# Nanobody replacements against an FCB group phosphoesterase

The target was a phosphoesterase from the FCB group, possibly one domain of the full protein.

Target sequence: MLIGVISDTHGLLDQKVEERFAGVDLILHGGDVGGRDILERLSGSAPVCAVRGNVDAGDRECSSLPESLLITVGGAHIYMTHIFTPCRDGIVGDDAHGARVVVFGHSHQQYLEDYDDVLYFNPASAGRKRFANPRSVGIMEVADGAVKARFLSLE

Starting nanobody, numbered sequentially rather than by an antibody scheme: QVQLVESGGGLVQAGGSLRLSCAASGFLIELVDVHWYRQAPGKEREWVAAIENIGDRTHYADSVKGRFTISRDNAKNTVYLQMNSLKPEDTAVYYCNVENEVLWNLPPDYWGQGTQVTVSS

Predicted starting complex, target first:
């Protein structure tokens, strides 16, 4: 199972995303979509699951997106929500709802850490370049509940 | 393009068996709840069976319990309805239906075209 992971598009879908997501079986959008057209174009590559981000609450067409999703695919439980604080050493984070993977966004910063058998994955922003933050998407490989993830640059 | 296609219907004698298939394309069937419904001529559509996307729990109408089995094969992106000990009252068009709460590009409620099952006495 090959999963494309994208977040914080803010109304811009970089033309490289289609190439990066070639051959994926599913796309997860971690929020701050910025318009229905983003989801329509992503749907040309694979089925899409999306959550609502901060900017989507005021968007007529994206306000109906759920705040969070919990799915099971390829034998792995995946929780997705836009704003999330990972658990890590010295930090009591948000509830992962029993997931093997938490996909999130918001910060526009890459995050990929496995802590206490939960993989925390923020693909950073796929939208317009902001400050020194990297522009990227993610790829997640899921097989029999085992998960691997990596970043793909849009730079 | 999203499709949901039923197959495996036909004519069978009472006491016989058929296996219906509901094949999905354009989405992952493991992400949705899948139902079988049936409609006999001149009657209302009635629910027959369901398989949940989480935990693969199965549910059956009383009229088919113990005779019908719903199952899912994620590798083939297909849900099956195994129908055993068929009776003339099982004669109907059988519809596959998906309930979707997670996929953006699929309606919340999506139907196949149906497949005819005819059970002769």
């Amino acid at each position: 199972m090959l999963i494309g992971v994208i977040s914080d598009t803010h109304g811009l879908l970089d033309q490289k995303v289609e190439e990066r997501f070639a051959g994926v079986d599913l796309i997860l959008h971690g929020g701050d979509v910025g318009g229905r057209d983003i989801l329509e174009r992503l749907s040309g590559s694979a089925p899409v699951c999306a959550v609502r981000g901060n900017v989507d609450a005021g968007d007529r067409e994206c306000s109906s997106l759920p705040e969070s999703l919990l799915i099971t695919v390829g034998g792995a439980h995946i929780y997705m929500t836009h704003i999330f604080t990972p658990c890590r050493d010295g930090i009591v984070g948000d509830d992962a709802h029993g997931a093997r993977v938490v996909v999130f966004g918001h910060s526009h910063q890459q995050y990929l850490e496995d802590y206490d058998d939960v993989l925390y994955f923020n693909p950073a922003s796929a939208g317009r370049k902001r400050f020194a933050n990297p522009r990227s998407v993610g790829i997640m490989e899921v097989a029999d509940g085992a998960v691997k993830a990596r970043f793909l640059s849009l730079e | 393009q999203v499709q949901l296609v039923e197959s495996g219907g036909g004519l069978v004698q009472a006491g016989g068996s058929l296996r219906l298939s509901c094949a999905a394309s354009g989405f992952l069937i493991e992400l949705v709840d899948v139902h079988w419904y049936r409609q006999a001529p001149g009657k209302e559509r009635e629910w027959v069976a369901a398989i949940e996307n989480i935990g693969d729990r199965t549910h059956y109408a009383d009229s088919v319990k113990g005779r019908f089995t719903i199952s899912r094969d994620n590798a083939k992106n297909t849900v099956y309805l195994q129908m055993n000990s068929l009776k003339p009252e099982d004669t109907a068009v059988y519809y596959c239906n998906v309930e979707n709460e997670v996929l953006w590009n699929l309606p919340p409620d999506y139907w196949g075209q149906g497949t005819q099952v005819t059970v002769s006495s």

All structures and outcomes here were computed, and none was backed by an experiment.

## 1. Mutant L31F

L31F, in the binder's CDR1, was predicted to be strongly deleterious. The original leucine had packed against target L26 and I71, two aliphatic residues on β-strands. With phenylalanine the complex could not be modelled reliably, so its new contacts were unknown. Both side chains are hydrophobic, which suggested a problem of shape: a broad, rigid ring may not settle where a branched leucine fits. The starting design remained the current lead.

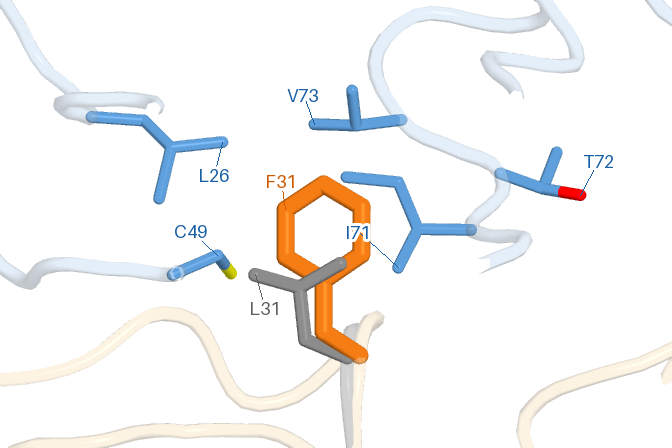
L31F laid onto the earlier design's pose near target L26, I71 and V73, with the old side chain in gray, the new one in orange and target residues in blue. Only one of the repeated predictions is pictured each time, with dashes for its possible hydrogen bonds; the discussion ignores those that don't recur across predictions.

## 2. Mutant F27Y+L31F

With F27Y+L31F, both in CDR1, predicted affinity was lower than for the current lead. Binder F27 had only grazed target P47, while L31 had rested on target L26 and I71. Again no dependable binding arrangement emerged. Tyrosine added just a hydroxyl at the edge of the interface, and L31F had already been unfavorable alone, making it the likelier cause. The drop was less severe this time, but there were no reliable contacts to explain why. Neither replacement was kept.

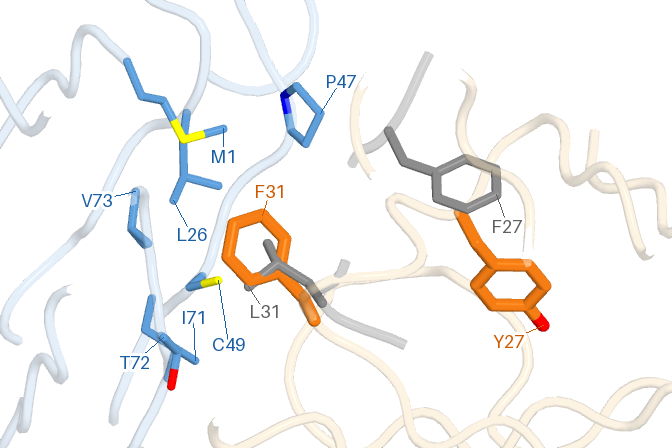
F27Y+L31F, shown with target residues including L26, P47 and I71.

## 3. Mutant N105R

The modelled interaction got weaker with N105R in CDR3. Binder N105 had made only glancing contact with target S43 and V48, and the mutant's placement on the target was uncertain. Its neighbor, binder W104, had packed against target R36, L39, E40 and V48 and formed a backbone-to-backbone hydrogen bond with V48. A long, charged arginine might have disturbed that arrangement, though no contact could show this. Asparagine was retained.

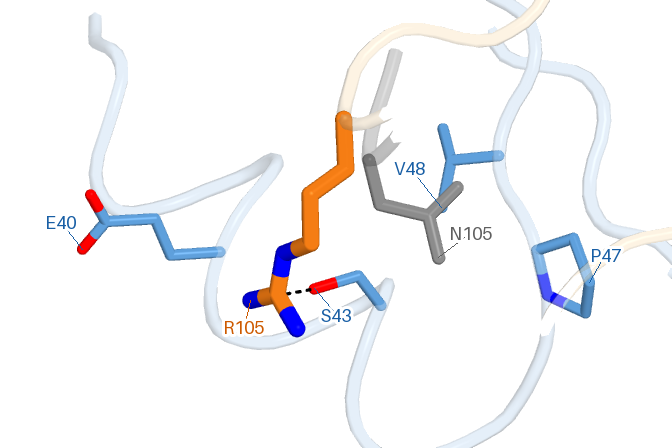
N105R, shown with target E40, S43, P47 and V48.

## 4. Mutant E30D

The CDR1 mutant E30D was predicted to bind more weakly than the current lead. Binder E30 had lain against target V73 and hydrogen-bonded to the backbone of G74, in the adjoining loop. Aspartate keeps the negative charge but is one methylene shorter, so it may have lacked the reach and nonpolar surface for those contacts. This remained an inference, since the mutant gave no trustworthy pose. The starting design stayed in place.

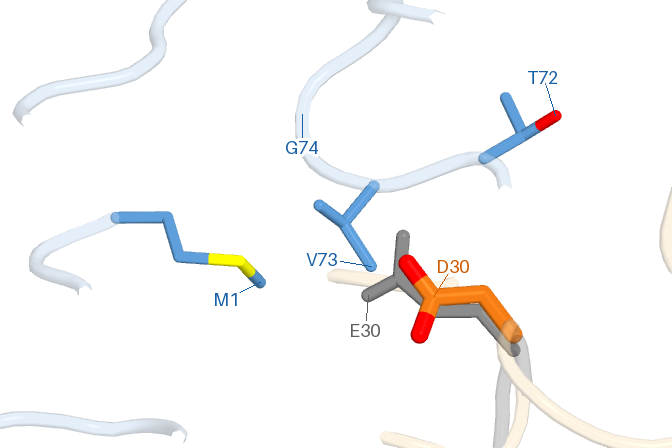
E30D, shown with target M1, T72, V73 and G74.

## 5. Mutant L31V+N105Y

L31V+N105Y, spanning CDR1 and CDR3, was inferior by the score. Before the change, binder L31 had packed on target L26 and I71, and N105 had brushed S43 and V48. Afterwards, the binder could not be positioned with confidence. Valine is shorter than leucine and could have left the hydrophobic patch underfilled, while tyrosine could have crowded the area beside binder W104. Their effects could not be separated, and both were dropped.

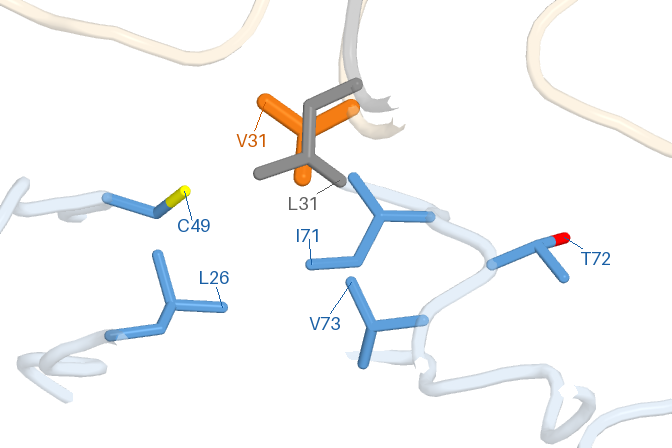
The L31V replacement of this mutant, shown with target L26, C49, I71, T72 and V73.

## 6. Mutant G26K+L103F

Predicted affinity was higher with G26K+L103F, in CDR1 and CDR3 respectively. At binder position 26, lysine merely skimmed target P47, as glycine had. At position 103, leucine had sat loosely near target L26, P47, V48 and C49, whereas phenylalanine packed properly against P47 and C49. An aromatic face is well suited to a proline ring and a cysteine sulfur.

CDR1 contacts shifted as well. Binder L28 traded target M1 for P47, and binder E30 lost both its packing on V73 and its hydrogen bond to G74. The new ring contacts plausibly outweighed those losses, although this pair alone could not assign the credit. The mutant became the current lead, carrying both replacements forward.

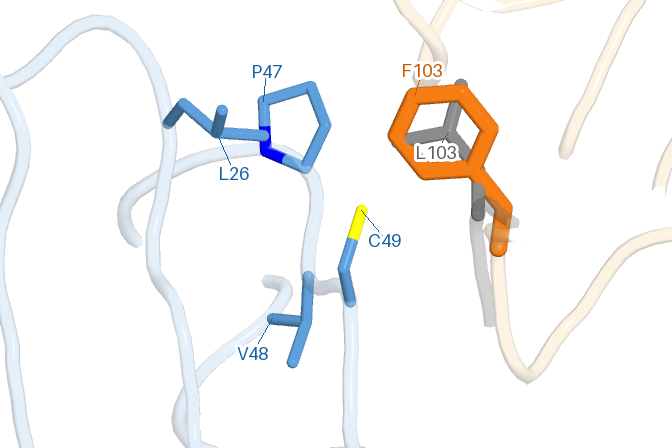
The L103F replacement of this mutant, shown with target L26, P47, V48 and C49.

## 7. Mutant E99K

E99K, in CDR3, was predicted to be beneficial. Neither glutamate nor lysine made a persistent contact with the target, so direct contacts did not explain the gain. The target sequence has more acidic than basic residues, and reversing a negative charge on the binder might have improved long-range electrostatics. An effect on the shape of CDR3 was also possible. K99 joined K26 and F103 in the current lead.

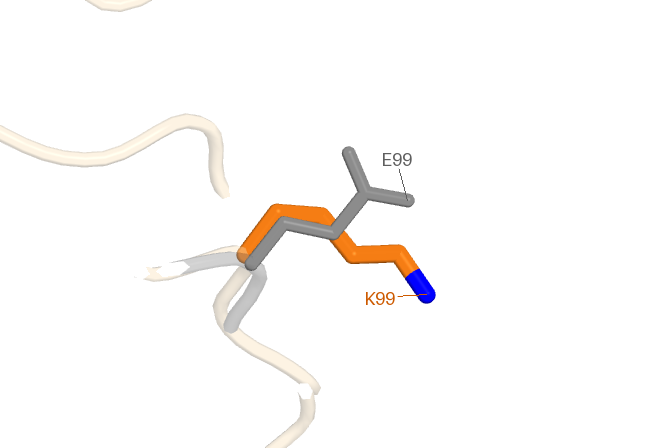
E99K, with no target residue close enough to be drawn.

## 8. Mutant E101K

The modelled interaction got stronger with E101K, also in CDR3. Both the old and new side chains made only marginal contact with target L69. Elsewhere, binder E30 regained its packing against target V73. No salt bridge appeared for the lysine, so the benefit was probably indirect, perhaps through better overall charge complementarity or a small adjustment in how the loops sat. The current lead now carried G26K+E99K+E101K+L103F.

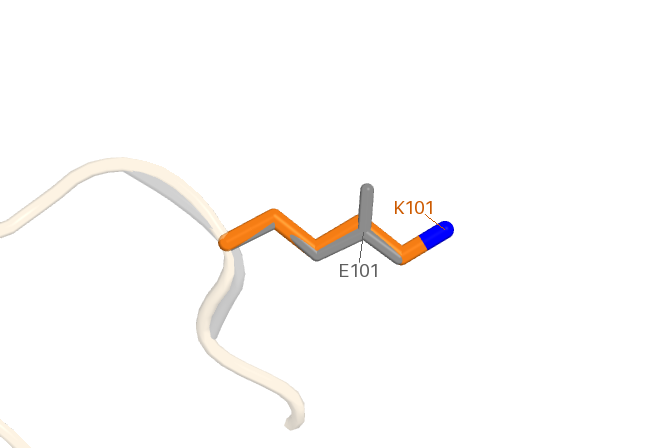
E101K, with no target residue near enough to be shown.

## 9. Mutant F103L

Reverting to leucine with F103L lowered predicted affinity. Binder F103 had packed on target P47 and C49, but leucine held only P47. Next door, binder W104 lost its packing on target V48 and a hydrogen bond to S43 that it made in the current lead. This single replacement isolated the value of phenylalanine, which appeared both to cover more of the target and to help seat the tryptophan. F103 was kept.

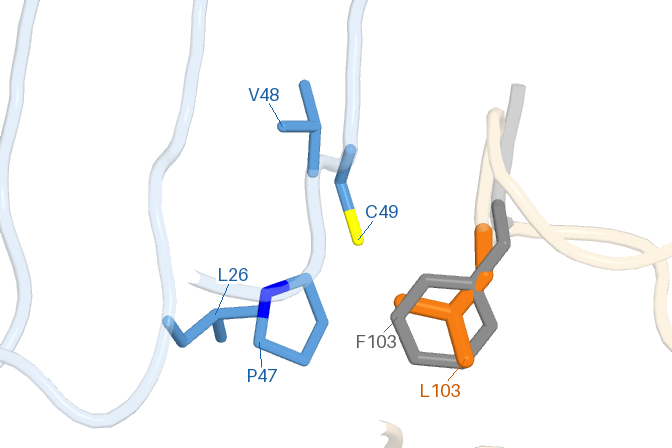
F103L, shown with target L26, P47, V48 and C49.

## 10. Mutant F27W

The CDR1 mutant F27W was predicted to bind much more weakly. Tryptophan, like the phenylalanine before it, made only faint contact with target P47, and the interface contacts did not account for so large a loss. A phenylalanine at this point in CDR1 often tucks into the nanobody itself and supports the loop, so the larger indole may have disturbed the binder's own packing. The current lead was unchanged.

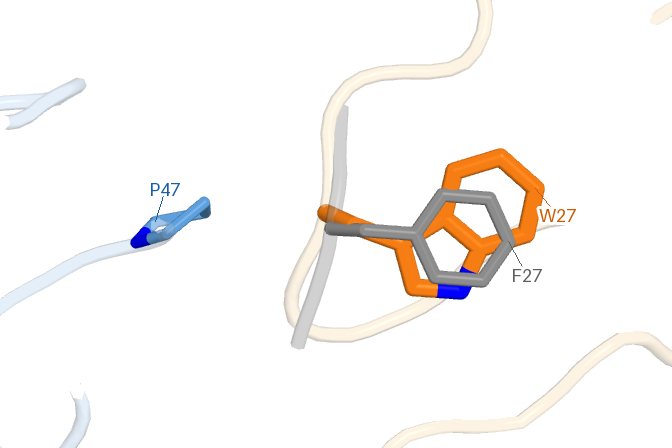
F27W, shown with target P47.

## 11. Mutant F103G

F103G weakened the modelled interaction substantially. It removed the ring that had lain against target P47 and C49, and no reliable pose was obtained. Glycine offers no side chain to cover that surface and also makes the backbone more flexible. Either effect could have unsettled CDR3, where the flanking V102 and W104 supplied much of the binder's packing. The replacement was discarded.

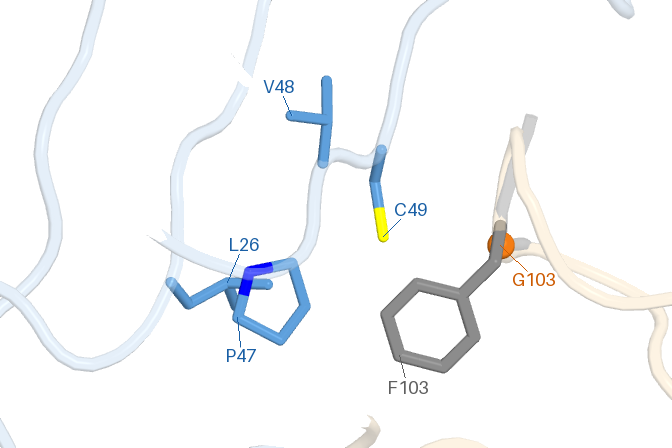
F103G, shown with target L26, P47, V48 and C49.

## 12. Mutant F103R

Predicted affinity fell steeply with F103R. The phenylalanine's contacts with target P47 and C49 gave way to a complex whose geometry was uncertain. Arginine is large, but it is flexible and ends in a charged group that is costly to bury against nonpolar residues. Size alone was apparently insufficient here, and the gains from lysine elsewhere in CDR3 did not make positive charge welcome throughout the loop. Phenylalanine stayed.

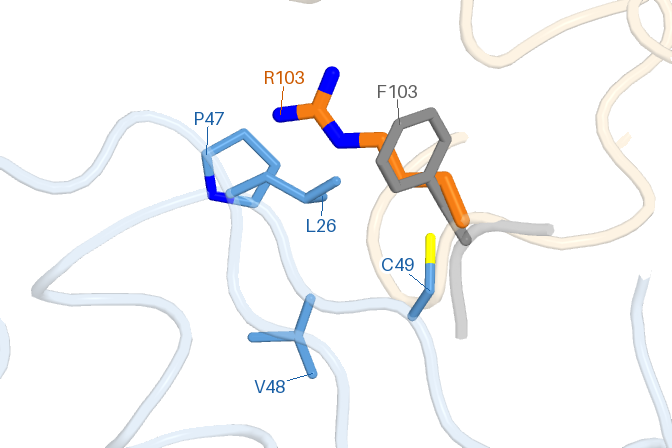
F103R, shown with target L26, P47, V48 and C49.

## 13. Mutant F27S+F103I

F27S+F103I was far inferior to the current lead by the score. Serine at binder position 27 lost the light contact with target P47. Isoleucine at 103 packed on P47 but not C49, and binder W104 again lost its S43 hydrogen bond and V48 packing.

That pattern matched F103L, suggesting that neither aliphatic side chain could stand in for the ring. The larger drop might have reflected lost support for CDR1 or the β-branching of isoleucine, but neither replacement was tested alone. Neither was carried forward.

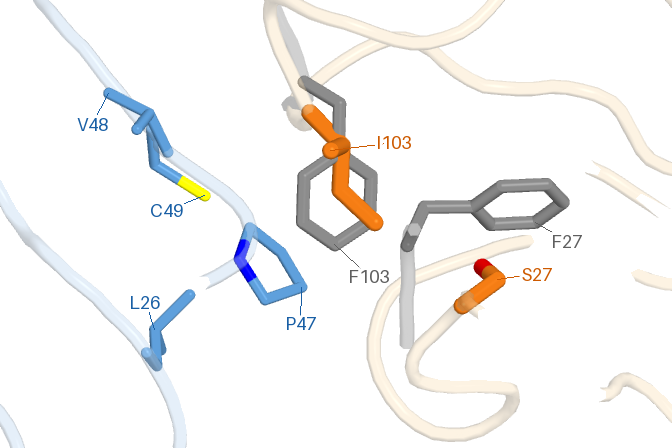
F27S+F103I, shown with target L26, P47, V48 and C49.

## 14. Mutant E30Y

E30Y, in CDR1, was predicted to be deleterious. Binder E30 had packed against target V73, whereas tyrosine only grazed V73 and M1. The extra aromatic surface therefore bought no firm contact. Together with E30D, this suggested that the position suited glutamate's length and flexibility, with neither a shorter acid nor a bulky ring substituting well. The current lead kept E30.

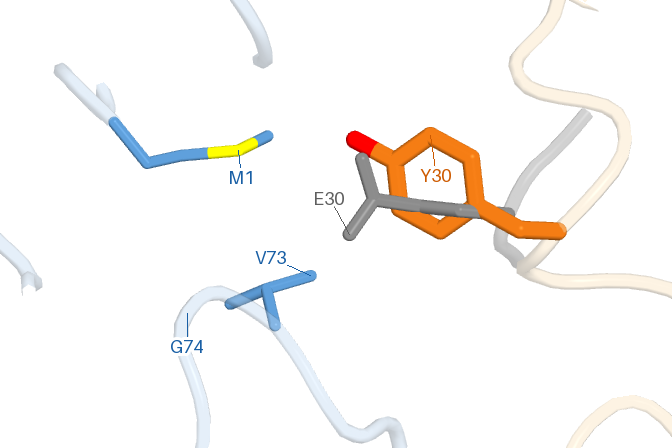
E30Y, shown with target M1, V73 and G74.

## 15. Mutant L31F

Made this time on the current lead, L31F gave a much lower predicted affinity. Binder L31 had packed on target L26, I71 and V73. Phenylalanine kept these partners and also reached M1, but the neighboring binder E30 lost its packing on V73. The ring may have wedged into a space sized for leucine and displaced the adjacent part of CDR1. Touching more of the target did not amount to a better fit, and leucine was retained.

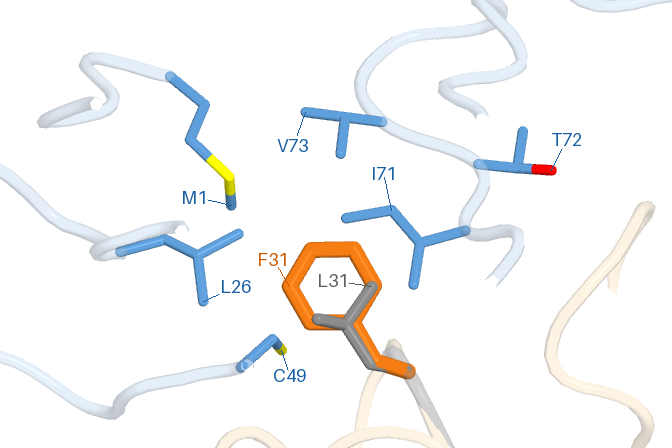
L31F, shown with target residues including M1, L26, I71 and V73.

## 16. Mutant K101A+N105S

The modelled interaction became much weaker with K101A+N105S, both in CDR3. Alanine at binder position 101 stayed in marginal contact with target L69, as lysine had been, while serine at 105 lost the asparagine's light touch on S43. Binder E30 also came off target V73, undoing the contact that had returned with E101K. Removing the lysine may thus have reversed its indirect benefit, but N105S could have contributed, and these modest contact changes did not fully explain the loss. Neither replacement was kept.

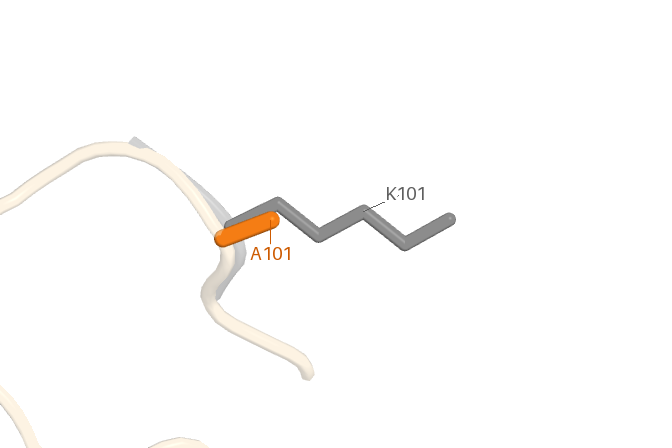
The K101A replacement of this mutant, with no target residue close enough to be drawn.

## The resulting design

The best design overall was mutant 8, carrying G26K+E99K+E101K+L103F. It was predicted to bind far more tightly than the starting nanobody, and its interface was modelled with confidence.

Final sequence: QVQLVESGGGLVQAGGSLRLSCAASKFLIELVDVHWYRQAPGKEREWVAAIENIGDRTHYADSVKGRFTISRDNAKNTVYLQMNSLKPEDTAVYYCNVKNKVFWNLPPDYWGQGTQVTVSS

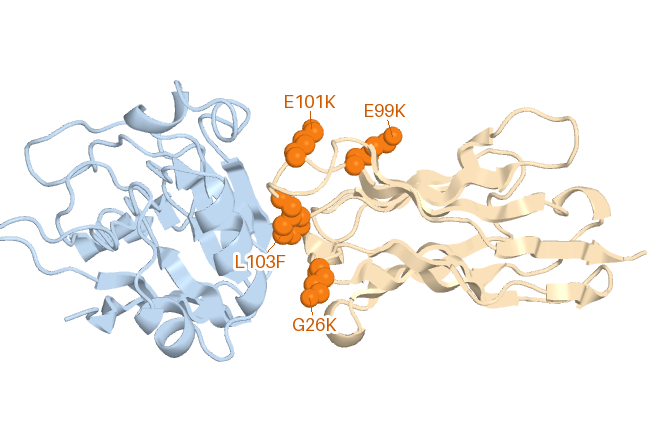
The whole final complex, with the target in pale blue, the binder in pale orange and the side chains that differ from the start as orange spheres.

## What the predictions favored for this target

The predictions favored closely fitted hydrophobic side chains across the target's strands and adjacent helix. In CDR3, binder V102 packed on target C49, L69 and I71, and F103 covered P47 and C49. Binder W104 lay against target R36, L39, E40 and V48, with a hydrogen bond to S43 and a backbone-to-backbone one to V48. V102 and W104 were never replaced, so their importance was inferred from contacts. Position 103 appeared to need an aromatic ring: leucine, glycine and arginine all did worse, as did the pair containing isoleucine.

In CDR1, binder L28, also never replaced, packed on target M1 and L26. Leucine was preferred at binder position 31, against target L26, I71 and V73, and glutamate at position 30, beside V73. At the periphery, lysine was favored over glutamate at binder positions 99 and 101, possibly for its charge, while the contribution of K26 was never isolated.

The predictions argued against phenylalanine at binder position 31, aspartate or tyrosine at 30, tryptophan at 27 and arginine at 105. Every mutant that altered F27 or N105 fared worse, although most carried a second replacement, so even these lightly contacting residues seemed best left in place.